# Reshaping a nanobody against the Rnk N-terminus

A tyrosine projecting from a helix was the landmark of this site on the N-terminus of Vibrio Rnk, with polar and acidic side chains nearby. All structures here were computer models, and the effects on binding were predicted from them rather than measured.

Target sequence: MPKSITITTVDYQHISSLLDNMPTLTEDMTQLEDEINRAEIVSPHEIKNNIVTMNSTVSFKFTDEDDVIEKILVYPHQVNSNQHISILAPIGMALLGLKIGQSIDWALPNGKRKTIQIIDVIYQPETSIP

Starting nanobody: QVQLQESGGGLVQAGGSLRLSCAASGSTFGIDAYGWYRQAPGKQREFVAISVRKRNGYAGSVKGRFTISRDNAKNTVYLQMNSLEPEDTAVYYCNVVQGDAEYWGQGTQVTVSA

Structure prediction before any mutation:
Amino acid sequence: MPKSITITTVDYQHISSLLDNMPTLTEDMTQLEDEINRAEIVSPHEIKNNIVTMNSTVSFKFTDEDDVIEKILVYPHQVNSNQHISILAPIGMALLGLKIGQSIDWALPNGKRKTIQIIDVIYQPETSIP
Amino acid sequence: QVQLQESGGGLVQAGGSLRLSCAASGSTFGIDAYGWYRQAPGKQREFVAISVRKRNGYAGSVKGRFTISRDNAKNTVYLQMNSLEPEDTAVYYCNVVQGDAEYWGQGTQVTVSA
């Protein structure tokens, strides 16, 4: 079942530019393209604060594991520590546009499937927009 | 730096079509995105459509009925509006994003009568 997400116009713009600058798209990048093409798009001031946006700090877990993981979802050029996860990484692609409590299945390259659940959006940049 | 001029609004009966145009002038190098927004009386401005290079995106309420397009040689963006409904009545604004800057047009009125 295809994932339905909500993204801001700003994130749509930047992700679209990122994909358009790729000479070829990997299978994962094509999946991201499909997700944004079907996404509900809203202005930054319209997005609810419980949705994972670019540059959000998000806590999530794999449902078959107890550990809660905290990452900052970023563009590739912003990655500079283990706390960052790129939008182009498979887990990063899975996180975008999900809301607190939402789960999604994501197929790993080895054929295994994982279920990710969003626990909290600790920081969302759009929250500071007047 | 960037000036935007919308045109093409007007009165149309439900089920009809209109095509809006927005011409960008001034310092137009490096425009990242064109957008259309609308504001009905007593409501906040809402997103309608966005064009980023080769990709177009739409608000859910207009998907399938409206089409954004652009002519980069003319620095002009269009909004083709089909199957119009009275709830589409609003002032439609063109928007341009260039780096960190946003620019807005003055708006064009679209009125859809029952």

Residues are numbered sequentially along each chain, not by an antibody scheme. In the starting model, the nanobody's CDR2 met that tyrosine, Tyr12, through the side chains of Ile50 and Val52 and the backbone of Asn56 and Gly57. Binder Arg55 paired with the target's Asp20 and Glu33, while framework Phe47 rested on the target's Thr9 and Ile41. Each mutant was built from, and compared with, the best design so far, called the baseline.

## 1. Asn56 to Thr

Changing Asn56 to Thr in CDR2 was expected to reduce affinity, so the baseline stayed. Asn56 had hydrogen-bonded to target Tyr12 through its backbone, and the mutant could not be placed reliably. Threonine branches close to the main chain and may have disfavored the shape that this bond required.

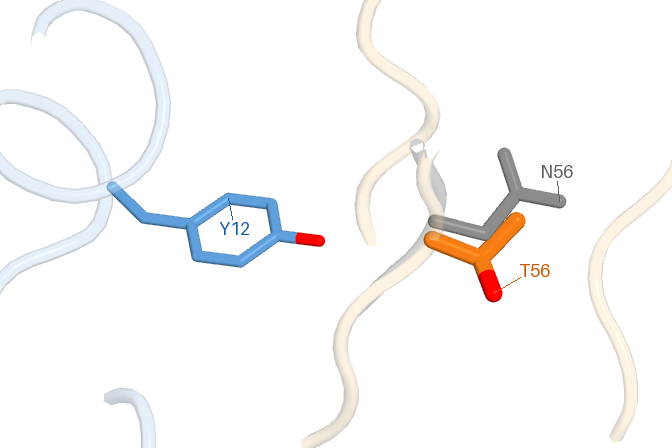
Asn56 to Thr beside target Tyr12, with the old side chain in gray, the new one in orange and the target in blue. Only one of the repeated predictions is pictured each time, with dashes for its possible hydrogen bonds; some don't hold up in repeat predictions, and the text doesn't count them.

## 2. Gly57 to Thr

Predicted binding was far weaker when CDR2's Gly57 was changed to Thr, and the mutation was dropped. The glycine backbone had also bonded to target Tyr12, whereas the mutant had no dependable binding mode. Glycine fits tight spaces and adopts unusual backbone angles, and either property could have mattered.

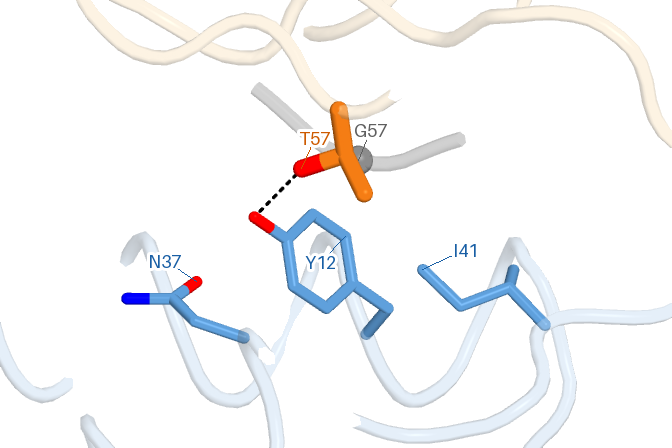
Gly57 to Thr, with target Tyr12, Asn37 and Ile41.

## 3. Gly57 to Ser

The Gly57 to Ser mutant ranked far lower and was discarded. Its model was too uncertain to show whether the backbone bond to target Tyr12 survived. Since even small, unbranched serine fared badly, the position probably needed glycine itself.

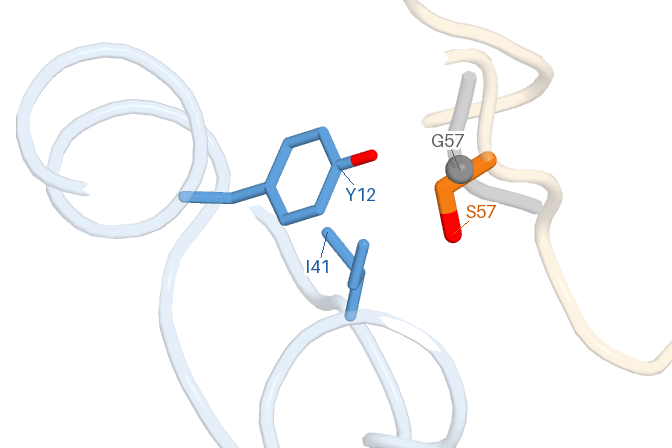
Gly57 to Ser near target Tyr12 and Ile41.

## 4. Arg55 to Trp

Mutating Arg55 to Trp in CDR2 was expected to hurt greatly, leaving the baseline unchanged. Arginine had lain against target Ser16 and formed salt bridges with Asp20 and Glu33. Tryptophan gave no convincing complex, perhaps because its broad, rigid ring suited this polar patch poorly.

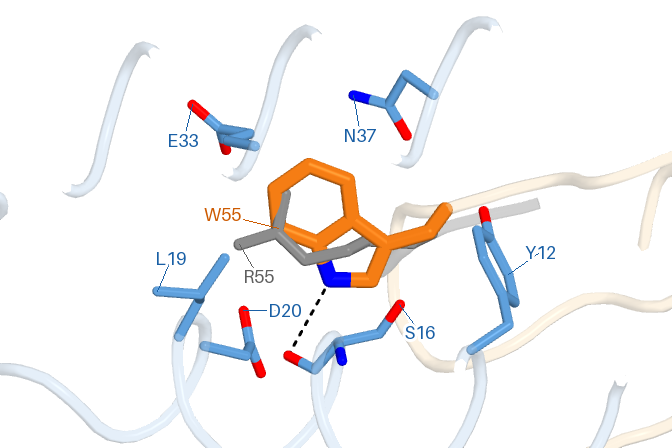
Arg55 to Trp among target residues including Ser16, Asp20 and Glu33.

## 5. Arg55 to Asn

With Arg55 changed to Asn, predicted affinity rose, and this mutant became the baseline. Asparagine gave up the salt bridges to target Asp20 and Glu33, but nestled against Glu33 and Asn37 and hydrogen-bonded to them.

Its neighbors took over the charge pairing: binder Arg53 now bridged to Asp20, and Lys54 to Glu33. A compact amide apparently supplied bonds of its own while leaving the acids accessible. A mutation can therefore matter for what it lets nearby residues do.

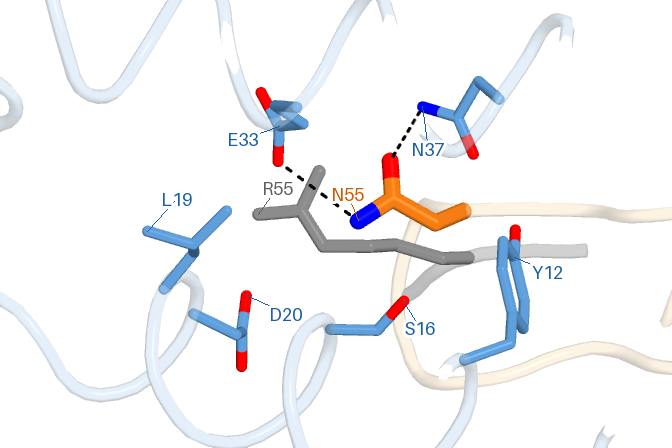
Arg55 to Asn among target residues including Asp20, Glu33 and Asn37.

## 6. Val52 to Leu, Arg53 to His, Gly57 to Phe

Combining Val52 to Leu, Arg53 to His and Gly57 to Phe in CDR2 made predicted binding far weaker, and none was kept. Val52 had contacted target Tyr12, Gln13 and Ser16, Arg53 had paired with Asp20, and Gly57 had bonded to Tyr12. No trustworthy arrangement replaced these contacts. Earlier mutants made the loss of glycine a likely cause, although the effects could not be separated.

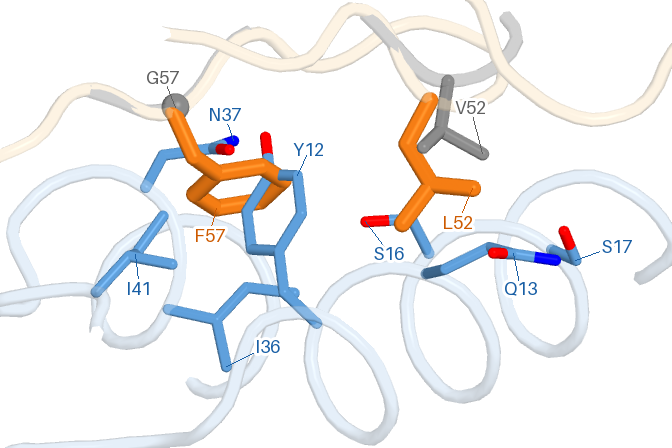
Val52 to Leu and Gly57 to Phe, laid onto the earlier design's pose, near target Tyr12, Gln13, Ser16 and Ile41.

## 7. Ala33 to Leu

In CDR1, Ala33 to Leu ranked lower, so alanine remained. Alanine had only grazed target Gln13, while leucine pressed against it. The added contact did not explain the decline, though a larger hydrophobic group may have been a poor partner for the polar glutamine.

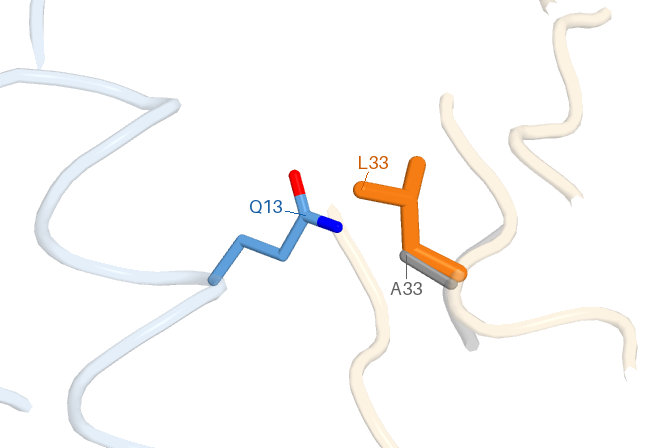
Ala33 to Leu next to target Gln13.

## 8. Tyr58 to Gly

Predicted affinity fell sharply on changing CDR2's Tyr58 to Gly, and the baseline held. Tyrosine had merely brushed target Ala39 and Ile41, yet without it the nanobody's placement became uncertain. Such light contacts hardly accounted for the loss. The ring may have supported CDR2 itself, or a second glycine beside Gly57 may have made the segment too flexible.

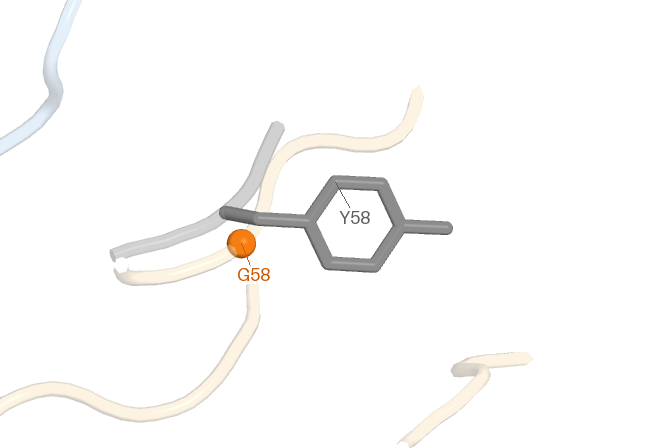
Tyr58 to Gly, with no target residue close enough to be drawn.

## 9. Asn56 to Thr

Asn56 to Thr, now made in the baseline carrying Asn55, was expected to reduce affinity greatly and was rejected. Asn56 had still been making its backbone bond to target Tyr12, and the mutant again lacked a reliable fit. Changing the neighboring residue had not made threonine acceptable.

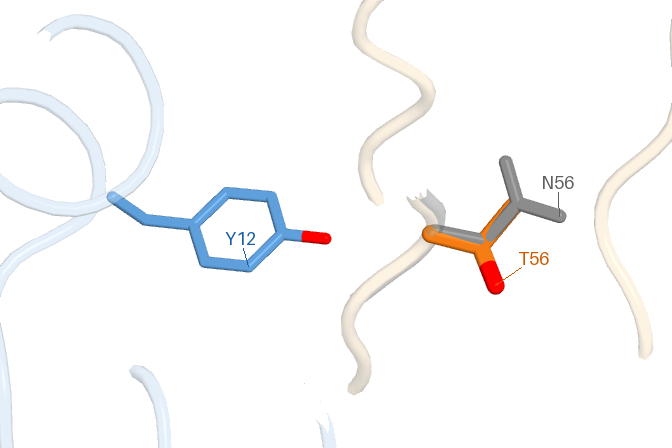
Asn56 to Thr, shown with target Tyr12.

## 10. Tyr58 to Gln

Changing Tyr58 to Gln gave weaker predicted binding, so tyrosine stayed. Glutamine kept a faint contact with target Ile41 but not with Ala39. The penalty was milder than with glycine, suggesting that a flexible polar side chain replaced only part of the ring's structural support.

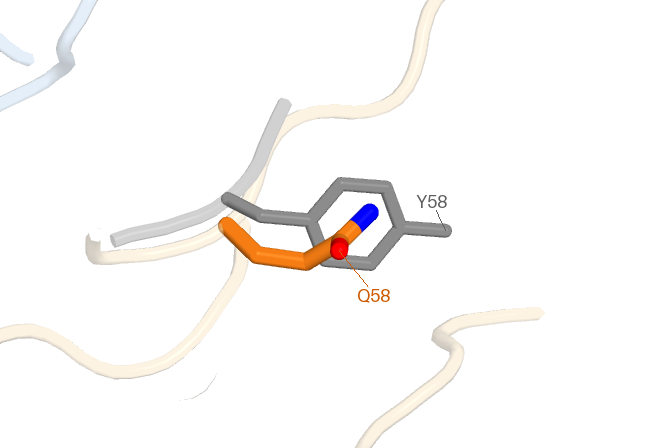
Tyr58 to Gln, with no target residue near enough to appear.

## 11. Arg53 to Glu, Asn56 to Thr, Gly57 to Val

A mutant carrying Arg53 to Glu, Asn56 to Thr and Gly57 to Val ranked far lower and was set aside. It yielded no credible complex. Glutamate put a negative charge where arginine had paired with target Asp20, and the other mutations altered the residues whose backbone held Tyr12. Any of them could have contributed.

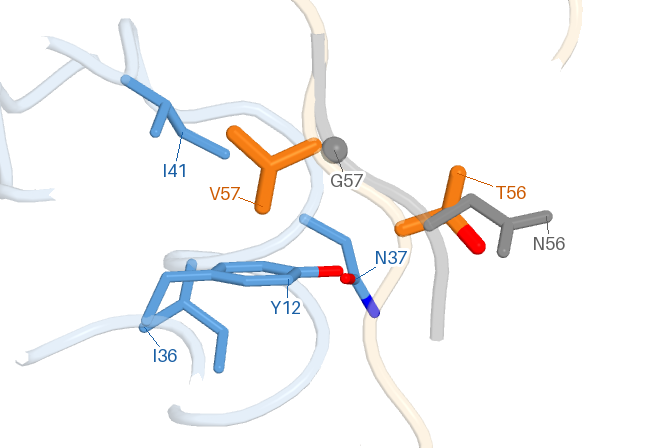
Gly57 to Val and Asn56 to Thr, laid onto the earlier design's pose, with target Tyr12, Ile36, Asn37 and Ile41.

## 12. Ile50 to Val

Ile50 to Val in CDR2 was expected to hurt severely and was not retained. Isoleucine had leaned on target Tyr12, while the valine mutant found no well-defined position. Valine is just one carbon smaller, so close packing against the ring may have depended on isoleucine's extra reach.

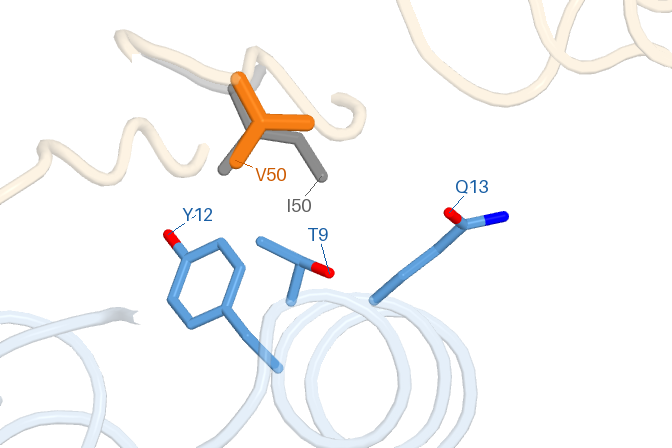
Ile50 to Val beside target Thr9, Tyr12 and Gln13.

## 13. Val52 to Arg, Asn55 to Arg, Asn56 to Thr

Together, Val52 to Arg, Asn55 to Arg and Asn56 to Thr lowered predicted affinity steeply, and the baseline stood. The new contacts could not be established. The set put a long, charged residue where valine had met target Tyr12, Gln13 and Ser16, removed the amide bonded to Glu33 and Asn37, and repeated an unfavorable threonine. Arginine at binder position 52 could therefore not be judged alone.

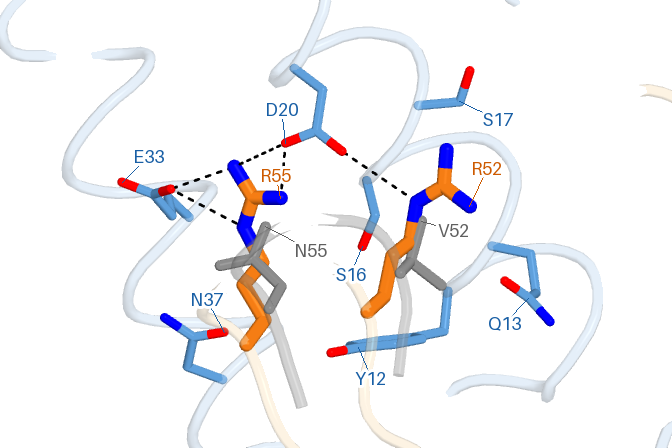
Asn55 to Arg and Val52 to Arg, with target residues including Tyr12, Ser16, Asp20 and Glu33.

## 14. Lys54 to Arg

The CDR2 mutation Lys54 to Arg was expected to enhance affinity, and it joined Asn55 in the baseline. Lysine had formed a salt bridge with target Glu33, whereas arginine bridged to Asp20 as well. Its broad guanidinium group offers hydrogen bonds in several directions, which probably helped it span the acids.

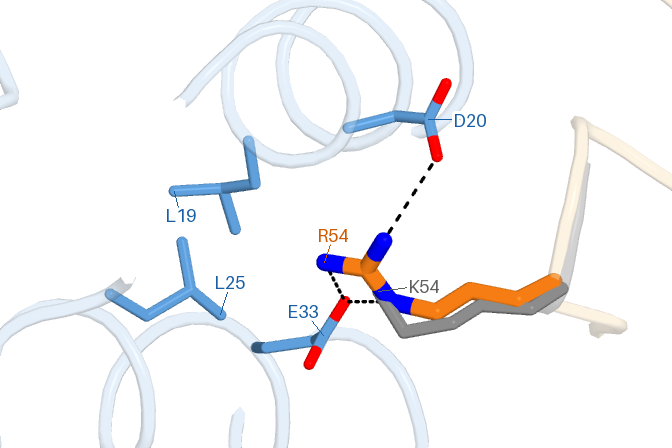
Lys54 to Arg with target Leu19, Asp20, Leu25 and Glu33.

## 15. Phe29 to Gly, Val52 to Thr, Tyr58 to Phe

With Phe29 to Gly in CDR1, plus Val52 to Thr and Tyr58 to Phe in CDR2, predicted binding was stronger, and all three entered the baseline. Threonine, similar to valine in shape, preserved the packing against target Tyr12, Gln13 and Ser16 and added a hydrogen bond to Ser16. Binder position 29 had no lasting target contact before or after, and Phe58 skimmed target Ile41 as tyrosine had.

Elsewhere, binder Ile50 gained contact with target Gln13, and Arg54 with target Leu19. However, binder Ala33 eased away from Gln13, Arg53 and Arg54 lost their salt bridges to Asp20, and framework Glu46 came near the target's like-charged Glu46. The new hydrogen bond was a plausible contributor to the net gain, but no mutant isolated it.

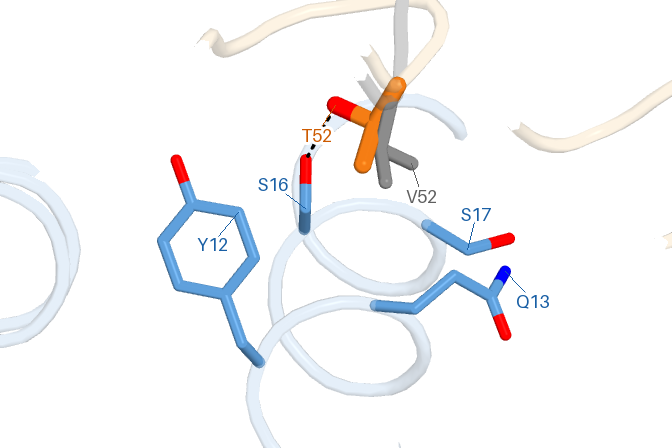
Val52 to Thr with target Tyr12, Gln13, Ser16 and Ser17.

## 16. Ala33 to Lys, Asn56 to Lys, Phe58 to Trp

The combination of Ala33 to Lys, Asn56 to Lys and Phe58 to Trp ranked far lower and was not adopted. Ala33 and Phe58 had lightly touched target Gln13 and Ile41, respectively, and Asn56 had bonded to Tyr12. Every replacement added bulk, so crowding was possible, but the model was too doubtful to locate the problem.

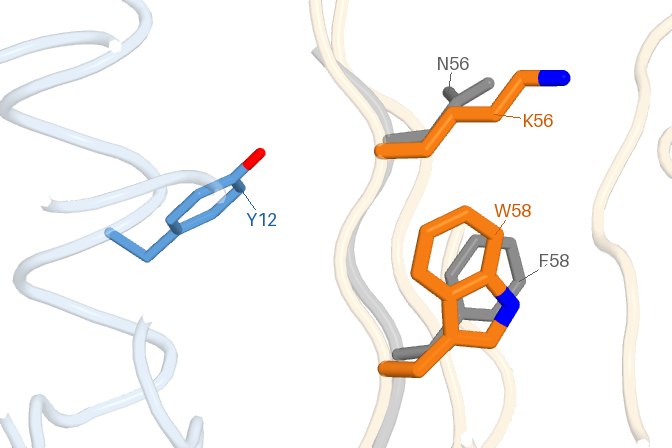
Asn56 to Lys and Phe58 to Trp, with target Tyr12.

## 17. Ile50 to Lys

Mutating Ile50 to Lys made predicted affinity fall a long way, so isoleucine stayed. It had been seated against target Tyr12 and Gln13, and no reliable interface emerged with lysine. Burying a charge there was probably costly. Together with the valine result, this suggested a need for both hydrophobicity and sufficient size.

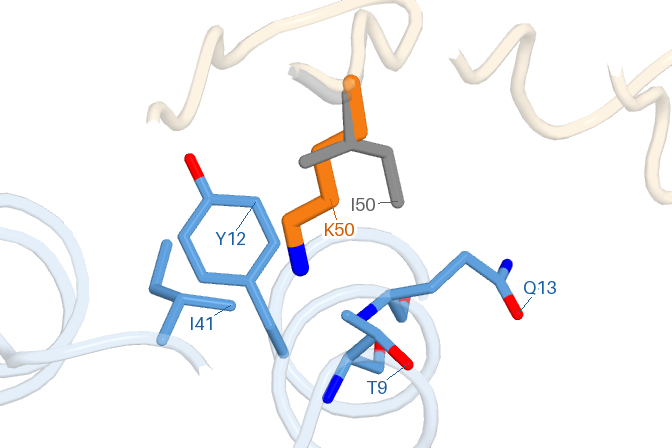
Ile50 to Lys, laid onto the earlier design's pose, near target Thr9, Tyr12, Gln13 and Ile41.

## The resulting design and the target's preferences

Mutant 15 was the best overall, ranking far higher than the start, with a confidently modelled interface. It carried Phe29 to Gly, Val52 to Thr, Lys54 to Arg, Arg55 to Asn and Tyr58 to Phe.

Final nanobody: QVQLQESGGGLVQAGGSLRLSCAASGSTGGIDAYGWYRQAPGKQREFVAISTRRNNGFAGSVKGRFTISRDNAKNTVYLQMNSLEPEDTAVYYCNVVQGDAEYWGQGTQVTVSA

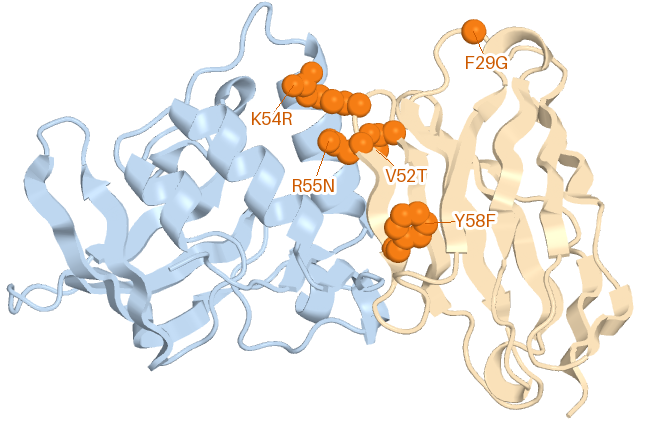
The whole final complex, with the target pale blue, the binder pale orange and side chains that differ from the start as orange spheres.

The predictions favored a CDR2 fitted closely around target Tyr12: isoleucine at 50 for packing, with asparagine at 56 and glycine at 57 presenting backbone hydrogen bonds. Position 52 suited a small branched residue, with threonine also bonding to target Ser16.

At the acidic patch, they favored arginine at 54, paired with target Glu33 and lying along Leu19, Asp20 and Leu25. Beside it they preferred a compact amide, Asn55, which in the final model bonded to target Ser16 and Glu33. An aromatic residue at 58, tyrosine or phenylalanine, seemed useful despite little contact. In the framework, Phe47 covered target Thr9 and Ile41, and Gln44 bonded to target His45, though neither was varied.

The predictions argued against replacing binder Gly57, putting threonine at 56, shortening or charging Ile50, placing a bulky ring at 55, enlarging Ala33 or removing the ring at 58.